The target was a peptidase A2 domain-containing protein from Chloroflexota.

Target sequence: MPNYDAERFDPPAPFAQLSLRHPINRQRTTNVFMLLDSGADATLIPRKALSSLELEVDASQVYELLAFDGTVSYAFPVQPDLIFLNRVFHGRYLVIEAEWGVFGRDILDFVPVVLNGPALTWHEFRQTS

Starting antibody Fv, numbered sequentially along each chain: VH: EVQLLESGGDLIQPGGSLRLSCAASGVTISDNYMSWVRQAPGKGLEWVSIIYTSGSTTYADSVKGRFTISRDNSKNTLYLQMHSLRAEDTAVYYCARKGYMNGFDVWGKGTTVTVSS VL: DIVMTQSPSFLSASVGDRVTITCRASQGIEAILAWYQQKPGKAPKLLIQAASDLLSGVPSRFSGSGSGTEFTLTISSLQPEDFATYYCQQNYGRPDTFGQGTKVEIK

The predicted pose of the binder on its target:
Amino acid sequence: MPNYDAERFDPPAPFAQLSLRHPINRQRTTNVFMLLDSGADATLIPRKALSSLELEVDASQVYELLAFDGTVSYAFPVQPDLIFLNRVFHGRYLVIEAEWGVFGRDILDFVPVVLNGPALTWHEFRQTS
Amino acid sequence: EVQLLESGGDLIQPGGSLRLSCAASGVTISDNYMSWVRQAPGKGLEWVSIIYTSGSTTYADSVKGRFTISRDNSKNTLYLQMHSLRAEDTAVYYCARKGYMNGFDVWGKGTTVTVSS
Amino acid sequence: DIVMTQSPSFLSASVGDRVTITCRASQGIEAILAWYQQKPGKAPKLLIQAASDLLSGVPSRFSGSGSGTEFTLTISSLQPEDFATYYCQQNYGRPDTFGQGTKVEIK
Repeated sequence: MPNYDAERFDPPAPFAQLSLRHPINRQRTTNVFMLLDSGADATLIPRKALSSLELEVDASQVYELLAFDGTVSYAFPVQPDLIFLNRVFHGRYLVIEAEWGVFGRDILDFVPVVLNGPALTWHEFRQTS
Repeated sequence: EVQLLESGGDLIQPGGSLRLSCAASGVTISDNYMSWVRQAPGKGLEWVSIIYTSGSTTYADSVKGRFTISRDNSKNTLYLQMHSLRAEDTAVYYCARKGYMNGFDVWGKGTTVTVSS
Repeated sequence: DIVMTQSPSFLSASVGDRVTITCRASQGIEAILAWYQQKPGKAPKLLIQAASDLLSGVPSRFSGSGSGTEFTLTISSLQPEDFATYYCQQNYGRPDTFGQGTKVEIK
């Protein structure tokens, strides 16, 4: 079971390691770190995770990101594949200037995940009959 | 409801040209990875081409240089332009969408191309 | 190209039988594999993706398993509507490739 991250977050937070893949040539980059955040409606990719993939952002479109406090920032979309829990997702995600990204509901709505705060662990839910 | 409907299949002589169309409803062509997949008579499935949301395209080696995938976003329609047709291009051609998890989750009914000498 | 090899190519079974179809990849593809059902004269229908994830509306008698190079599709109790051809497909390496198919016929 993956642990919550206590080094970057106080209190500890559910933090995943995943891979990105170029959607066309299918080359990968690994060690992409993402906060699991069911409060976010969109997934945010750290720009540094894209550098080895040679994947271009769509600079013709800009999206507005609104923080809880009303602070506004801007992001450009990108379309990598995300490889998470043995699943390959393609999608339109936003690029941010941060050390780690954020998994939003655009991914979390398709993967059943259990957040076990008392144990400081998280895992994929697997239903047994 | 998402629907894909192919048209333009025909009987044609080797070396001929043909353009297939795929009209979409309930889905926006330009927001999806759209593909052509073919099936020769009595044979299995073969991926032919894909157009990505970016507009980038890739092709199977067997059709590269002869086939061109394109789209008309104002008509919400996907195309496959085929040139220099060969007997081995004889197949049912399906228009298909790659779903969010990269399976082909929506298929048209197919259109039949027959290349006979 | 990653070659996908299905076995058997053909099988004969009765309603109620448990049916298992195998798909082998020529190299490791993790769990990045899909299964399709195709009835004569119809387009393929996606049943399973990520080796084991059933699509919505697919009966629970279908299941998928495997990773790496070996994968199985299982029908726990074959129904009349399950007589079809089944294909596996990988989305790990470029290009996407399909298995040659397994035809399931009534005995």

All structures and outcomes were computed rather than measured, so the rankings express only predicted binding.

## Mutant 1

Heavy-chain K98Y and N102E, with light-chain D53E and G93L, ranked far lower than the starting design, which remained the reference. No reliable complex was predicted. In the reference, heavy-chain Asn102 hydrogen-bonded to target His90 and the Val88 backbone, while Lys98 lay near the like-charged target Arg26. Light-chain Asp53 formed a salt bridge with target Arg87, and the Gly93 backbone bonded to target Arg26. Larger side chains may have crowded these sites.

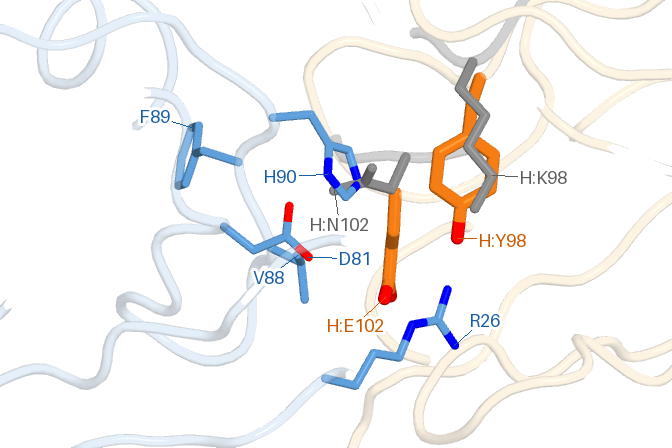
Heavy-chain N102E and K98Y near target Arg26, Val88 and His90, with old side chains gray, new ones orange and target residues blue. Each close-up shows one of several predicted models, with close polar atoms joined by dashes; the discussion ignores those that don't recur across predictions.

## Mutant 2

Light-chain A31G and R94Q ranked higher, and this mutant became the reference. In CDR-L3, Arg94 had only grazed target Ile24, Asn25 and Arg26, whereas Gln94 hydrogen-bonded to Arg26. A neutral amide plausibly suited that positive neighbor better than another arginine. In CDR-L1, Gly31 gave up most of alanine's packing against target Asn86.

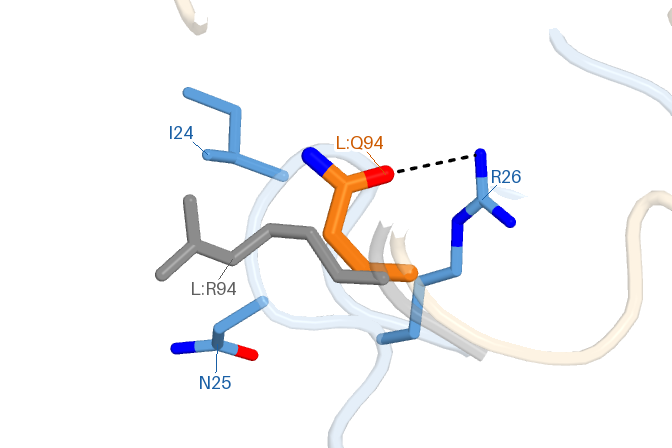
Light-chain R94Q beside target Ile24, Asn25 and Arg26.

## Mutant 3

Combining heavy-chain Y33W and T53L with light-chain Y92F and G93Y lowered the ranking sharply, leaving no dependable binding pose. Leucine could not reproduce the hydrogen bond from heavy-chain Thr53 to target Gln79, and tryptophan added bulk where Tyr33 had rested on target His90. The light-chain changes fell where the CDR-L3 backbone bonded to target Arg21 and Arg26. As in mutant 1, Gly93 was replaced, although its share of the loss could not be separated.

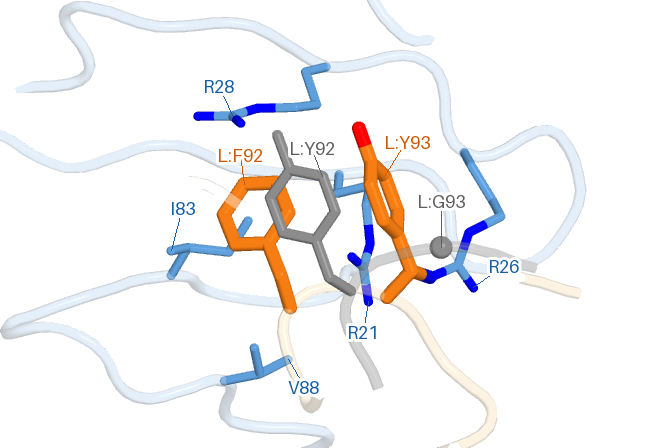
Light-chain Y92F and G93Y near target Arg21, Arg26 and Arg28.

## Mutant 4

With heavy-chain I29V, N102S and G103P and light-chain N91T, the design ranked higher, and all four changes were carried forward. Heavy-chain Ser102 kept a hydrogen bond to target His90, packed against target Val88 and paired with it backbone to backbone. Light-chain Thr91 bonded to target Arg21 and Arg26 through its backbone, where asparagine had used its side chain for Arg26.

Heavy-chain positions 29 and 103 made no lasting target contact. Nearby, however, heavy-chain Lys98, Tyr100 and Met101 gained packing on target His90, Gly91 and Phe110, respectively. The smaller serine or the stiffer proline may have seated CDR-H3 more closely.

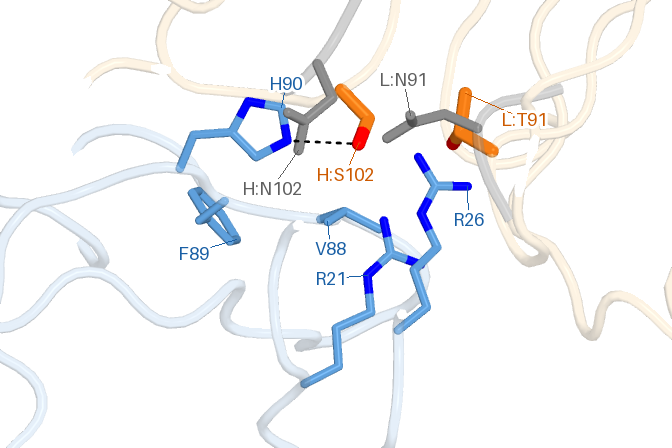
Heavy-chain N102S and light-chain N91T with target Arg21, Arg26, Val88 and His90.

## Mutant 5

Heavy-chain T58V and light-chain P95H together ranked higher and formed the next reference. Their own contacts did not explain this: before and after, position 58 merely brushed target Ile24, and position 95 target Arg26. Elsewhere in the light chain, Ala50 gained packing on target Arg87 and Gln94 bonded to the target Asn25 backbone, while Thr91 lost its bond to Arg26. Removing proline may have let CDR-L3 resettle.

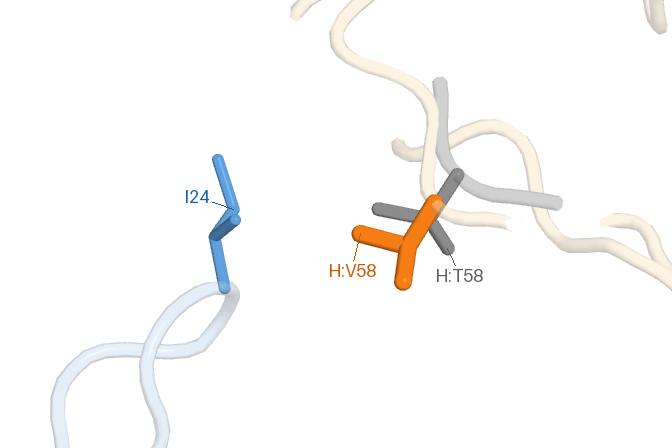
Heavy-chain T58V next to target Ile24.

## Mutant 6

A far lower ranking followed heavy-chain G99Y and Y100F with light-chain T91A and G93N. Heavy-chain Tyr100 had packed against target Phe89, His90, Gly91, Asp106, Ile107 and Phe110, and hydrogen-bonded to the His90 and Asp106 backbones. Phe100 retained only the Phe110 contact, and Tyr99 found no stable partner. Light-chain positions 91 and 93 lost their backbone bonds to target Arg21 and Arg26. Such broad losses suggested a displaced interface, beyond the effect of one missing hydroxyl.

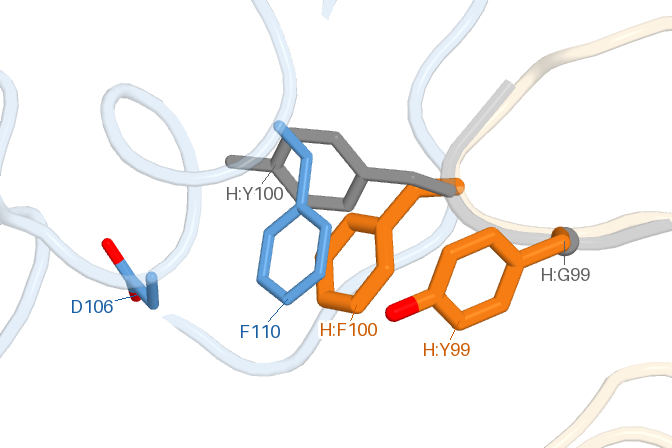
Heavy-chain Y100F and G99Y near target Asp106 and Phe110, with the old binder laid onto the new pose.

## Mutant 7

Heavy-chain Y52I paired with light-chain G31R ranked lower. In CDR-H2, Ile52 preserved the packing on target Pro23 and Ile24 but lacked tyrosine's hydrogen bond to the Pro23 backbone. Light-chain Arg31 kept the backbone bond that Gly31 now made to target Asn86 and added packing there, but it brought a positive charge near target Arg126. Either the lost bond or the repulsion could have contributed.

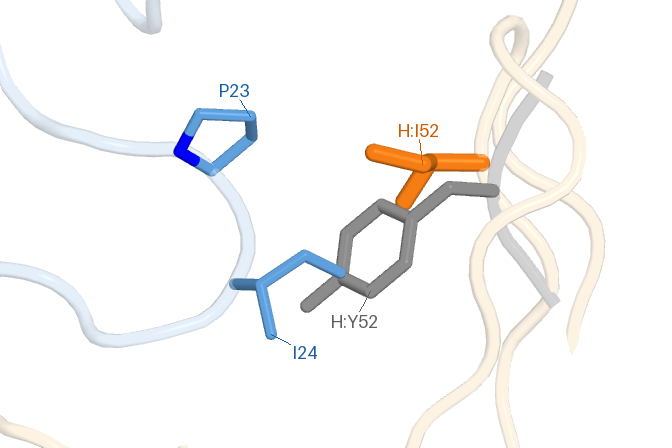
Heavy-chain Y52I against target Pro23 and Ile24.

## Mutant 8

Heavy-chain V58T and light-chain G31A, both reversions, ranked about level with the reference, which was retained. Heavy-chain Thr58 remained peripheral to target Ile24, while light-chain Ala31 kept the backbone bond to target Asn86 and added packing. Unless their effects cancelled, this pointed to light-chain R94Q and P95H as the more useful changes in mutants 2 and 5.

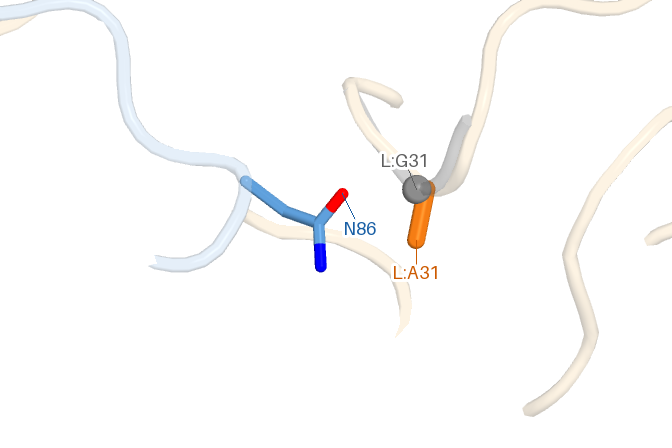
Light-chain G31A beside target Asn86.

## Mutant 9

The mutant carrying heavy-chain Y33V and light-chain Y92R ranked lower. Heavy-chain Val33 still packed on target His90. Light-chain Arg92 retained the backbone bond to target Arg21, but placed a like charge beside it and lost tyrosine's packing on target Arg28. The salt bridge from light-chain Glu30 to Arg28 also disappeared. An added positive charge seemed poorly suited to this arginine-rich surface.

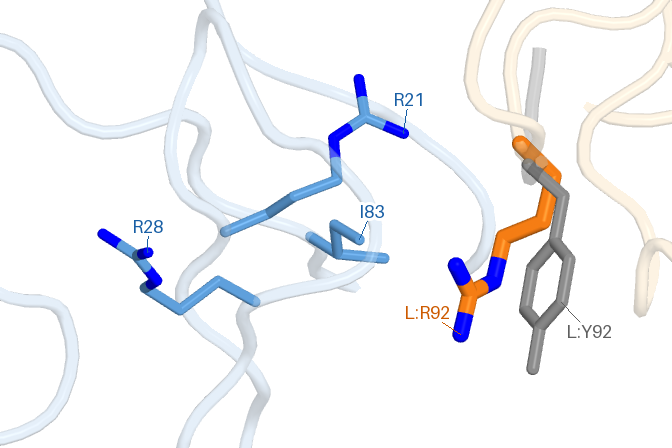
Light-chain Y92R near target Arg21, Arg28 and Ile83.

## Mutant 10

Heavy-chain S56Y, Y100T and S102R, together with light-chain E30V, ranked far below the reference. Heavy-chain Tyr56 packed on target Ile24 as serine had. Thr100 kept only the backbone pairing with target His90, presumably being too short to reach Phe110. Arg102 gained a salt bridge to target Asp81, but lost the backbone pairing with target Val88 and approached the positive Arg21 and Arg26. Light-chain Val30 exchanged the salt bridge to target Arg28 for packing on Asn86.

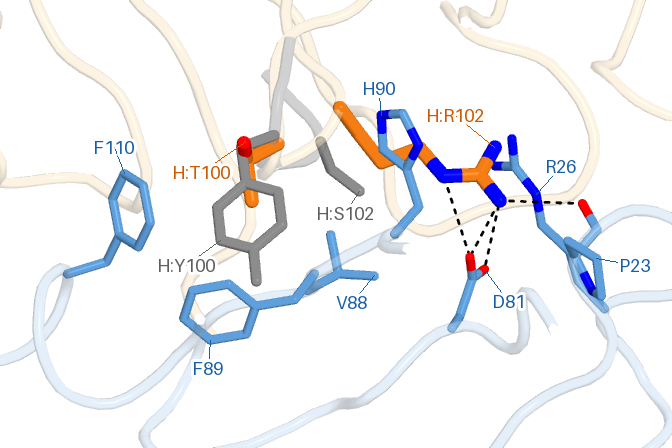
Heavy-chain Y100T and S102R among target Arg26, Asp81, Val88, His90 and Phe110.

## Mutant 11

Light-chain G31Q and D53E lowered the ranking. Gln31 added packing and a side-chain hydrogen bond to target Asn86, and Glu53 preserved the salt bridge to target Arg87, so the local contacts offered no clear explanation. Heavy-chain Tyr100 lost its packing on target His90, hinting that the longer side chains had shifted the fit.

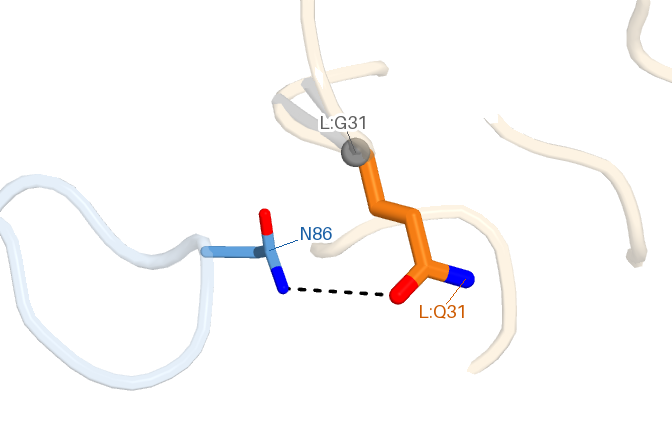
Light-chain G31Q beside target Asn86.

## Mutant 12

Heavy-chain Y52R and T53R with light-chain A50L and D96L ranked far lower, and no credible complex emerged. The arginines replaced CDR-H2 residues that had hydrogen-bonded to target Pro23 and Gln79. In the light chain, Leu50 added bulk where alanine had fitted against target Asn86 and Arg87, and Leu96 could not form aspartate's salt bridge to target Arg26. Adding positive charge while removing an acid probably worked against this basic site.

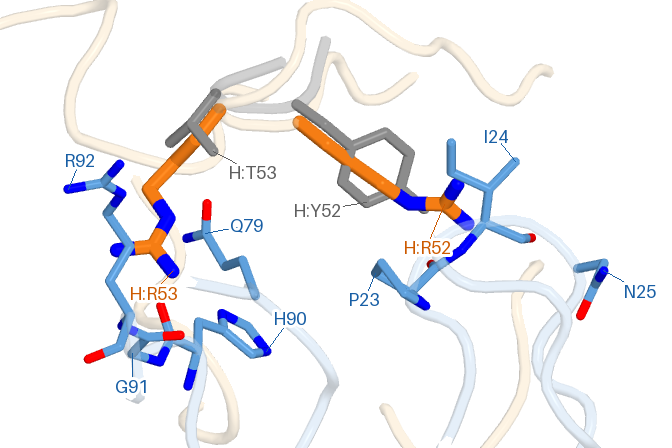
Heavy-chain Y52R and T53R near target Pro23, Ile24 and Gln79, with the mutant laid onto the earlier design's pose.

## Mutant 13

Heavy-chain Y52I and Y100K left the ranking essentially unchanged and were not adopted. Ile52 again packed on target Pro23 and Ile24 without the hydrogen bond, which made light-chain G31R the likelier liability in mutant 7. Lys100 packed less widely than tyrosine, yet still lay against target Phe89 and Phe110 and bonded to the His90 and Asp106 backbones. A long aliphatic stem ending in a hydrogen-bond donor apparently could stand in for tyrosine.

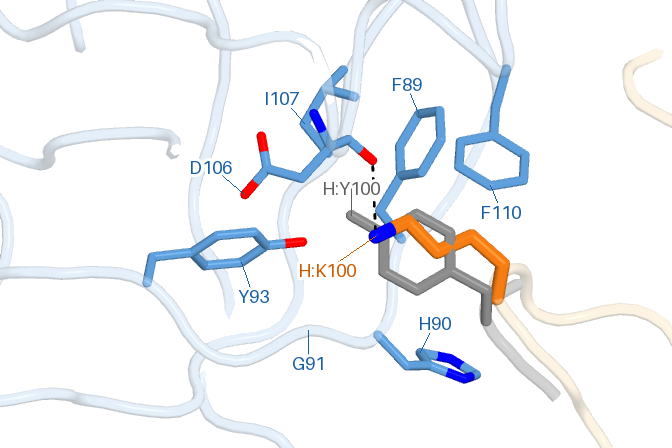
Heavy-chain Y100K near target Phe89, His90, Asp106 and Phe110.

## Mutant 14

Heavy-chain Y100E and light-chain E30D ranked below the reference. Heavy-chain Glu100 kept the backbone pairing with target His90 and the packing on Phe110, but lost the remaining contacts. Unlike tyrosine or lysine, a carboxylate could not donate a hydrogen bond to the target Asp106 backbone. Light-chain Asp30 lost the salt bridge to target Arg28, probably through its shorter reach.

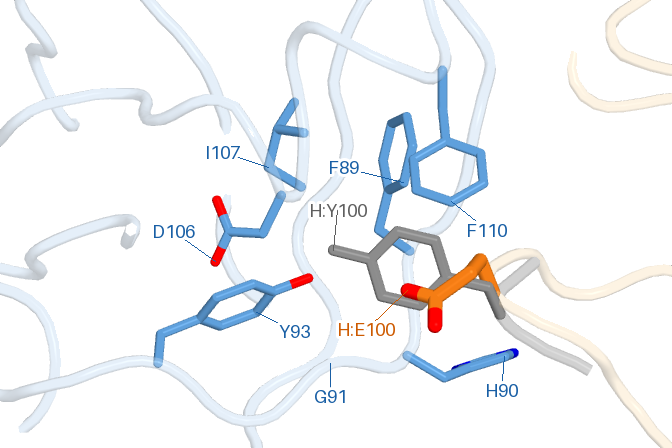
Heavy-chain Y100E near target Phe89, His90, Asp106 and Phe110.

## The final design and the target's preferences

Mutant 5 was the best design overall, ranking far higher than the start with a confidently predicted interface. It carried heavy-chain I29V, T58V, N102S and G103P and light-chain A31G, N91T, R94Q and P95H.

Final sequence: VH: EVQLLESGGDLIQPGGSLRLSCAASGVTVSDNYMSWVRQAPGKGLEWVSIIYTSGSTVYADSVKGRFTISRDNSKNTLYLQMHSLRAEDTAVYYCARKGYMSPFDVWGKGTTVTVSS VL: DIVMTQSPSFLSASVGDRVTITCRASQGIEGILAWYQQKPGKAPKLLIQAASDLLSGVPSRFSGSGSGTEFTLTISSLQPEDFATYYCQQTYGQHDTFGQGTKVEIK

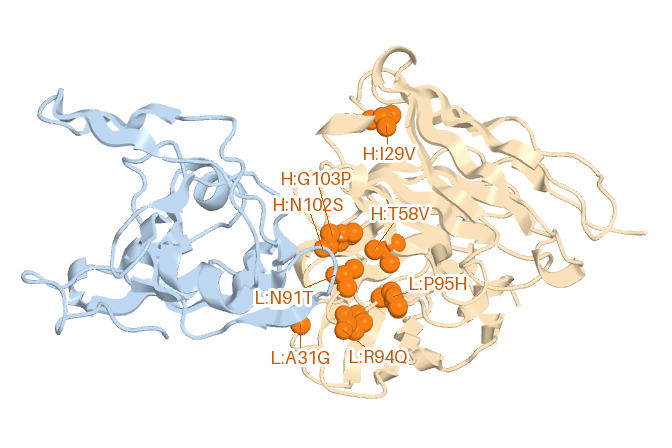
The final complex, with the target pale blue, the binder pale orange and side chains differing from the start as orange spheres.

Since changes always came in groups, the preferences of individual positions remained inferences. In the heavy chain, the predictions favored CDR-H3 backbone pairing with target Val88 and His90, a small residue such as serine at 102, and tyrosine or lysine at 100 to pack on target Phe89 and Phe110 and bond to Asp106. Tyrosine or isoleucine at 52 covered target Pro23 and Ile24.

In the light chain, they favored acids facing the target's arginines: Glu30 for Arg28, Asp53 for Arg87 and Asp96 for Arg26. Glycine or alanine at 31, Tyr92, Gly93 and a neutral, polar Gln94 completed this surface. The predictions argued against new positive charge near the target's arginines, long side chains at light-chain 31, a short or acidic residue at heavy-chain 100, and replacing light-chain Gly93, every substitution of which appeared in a mutant that ranked far lower.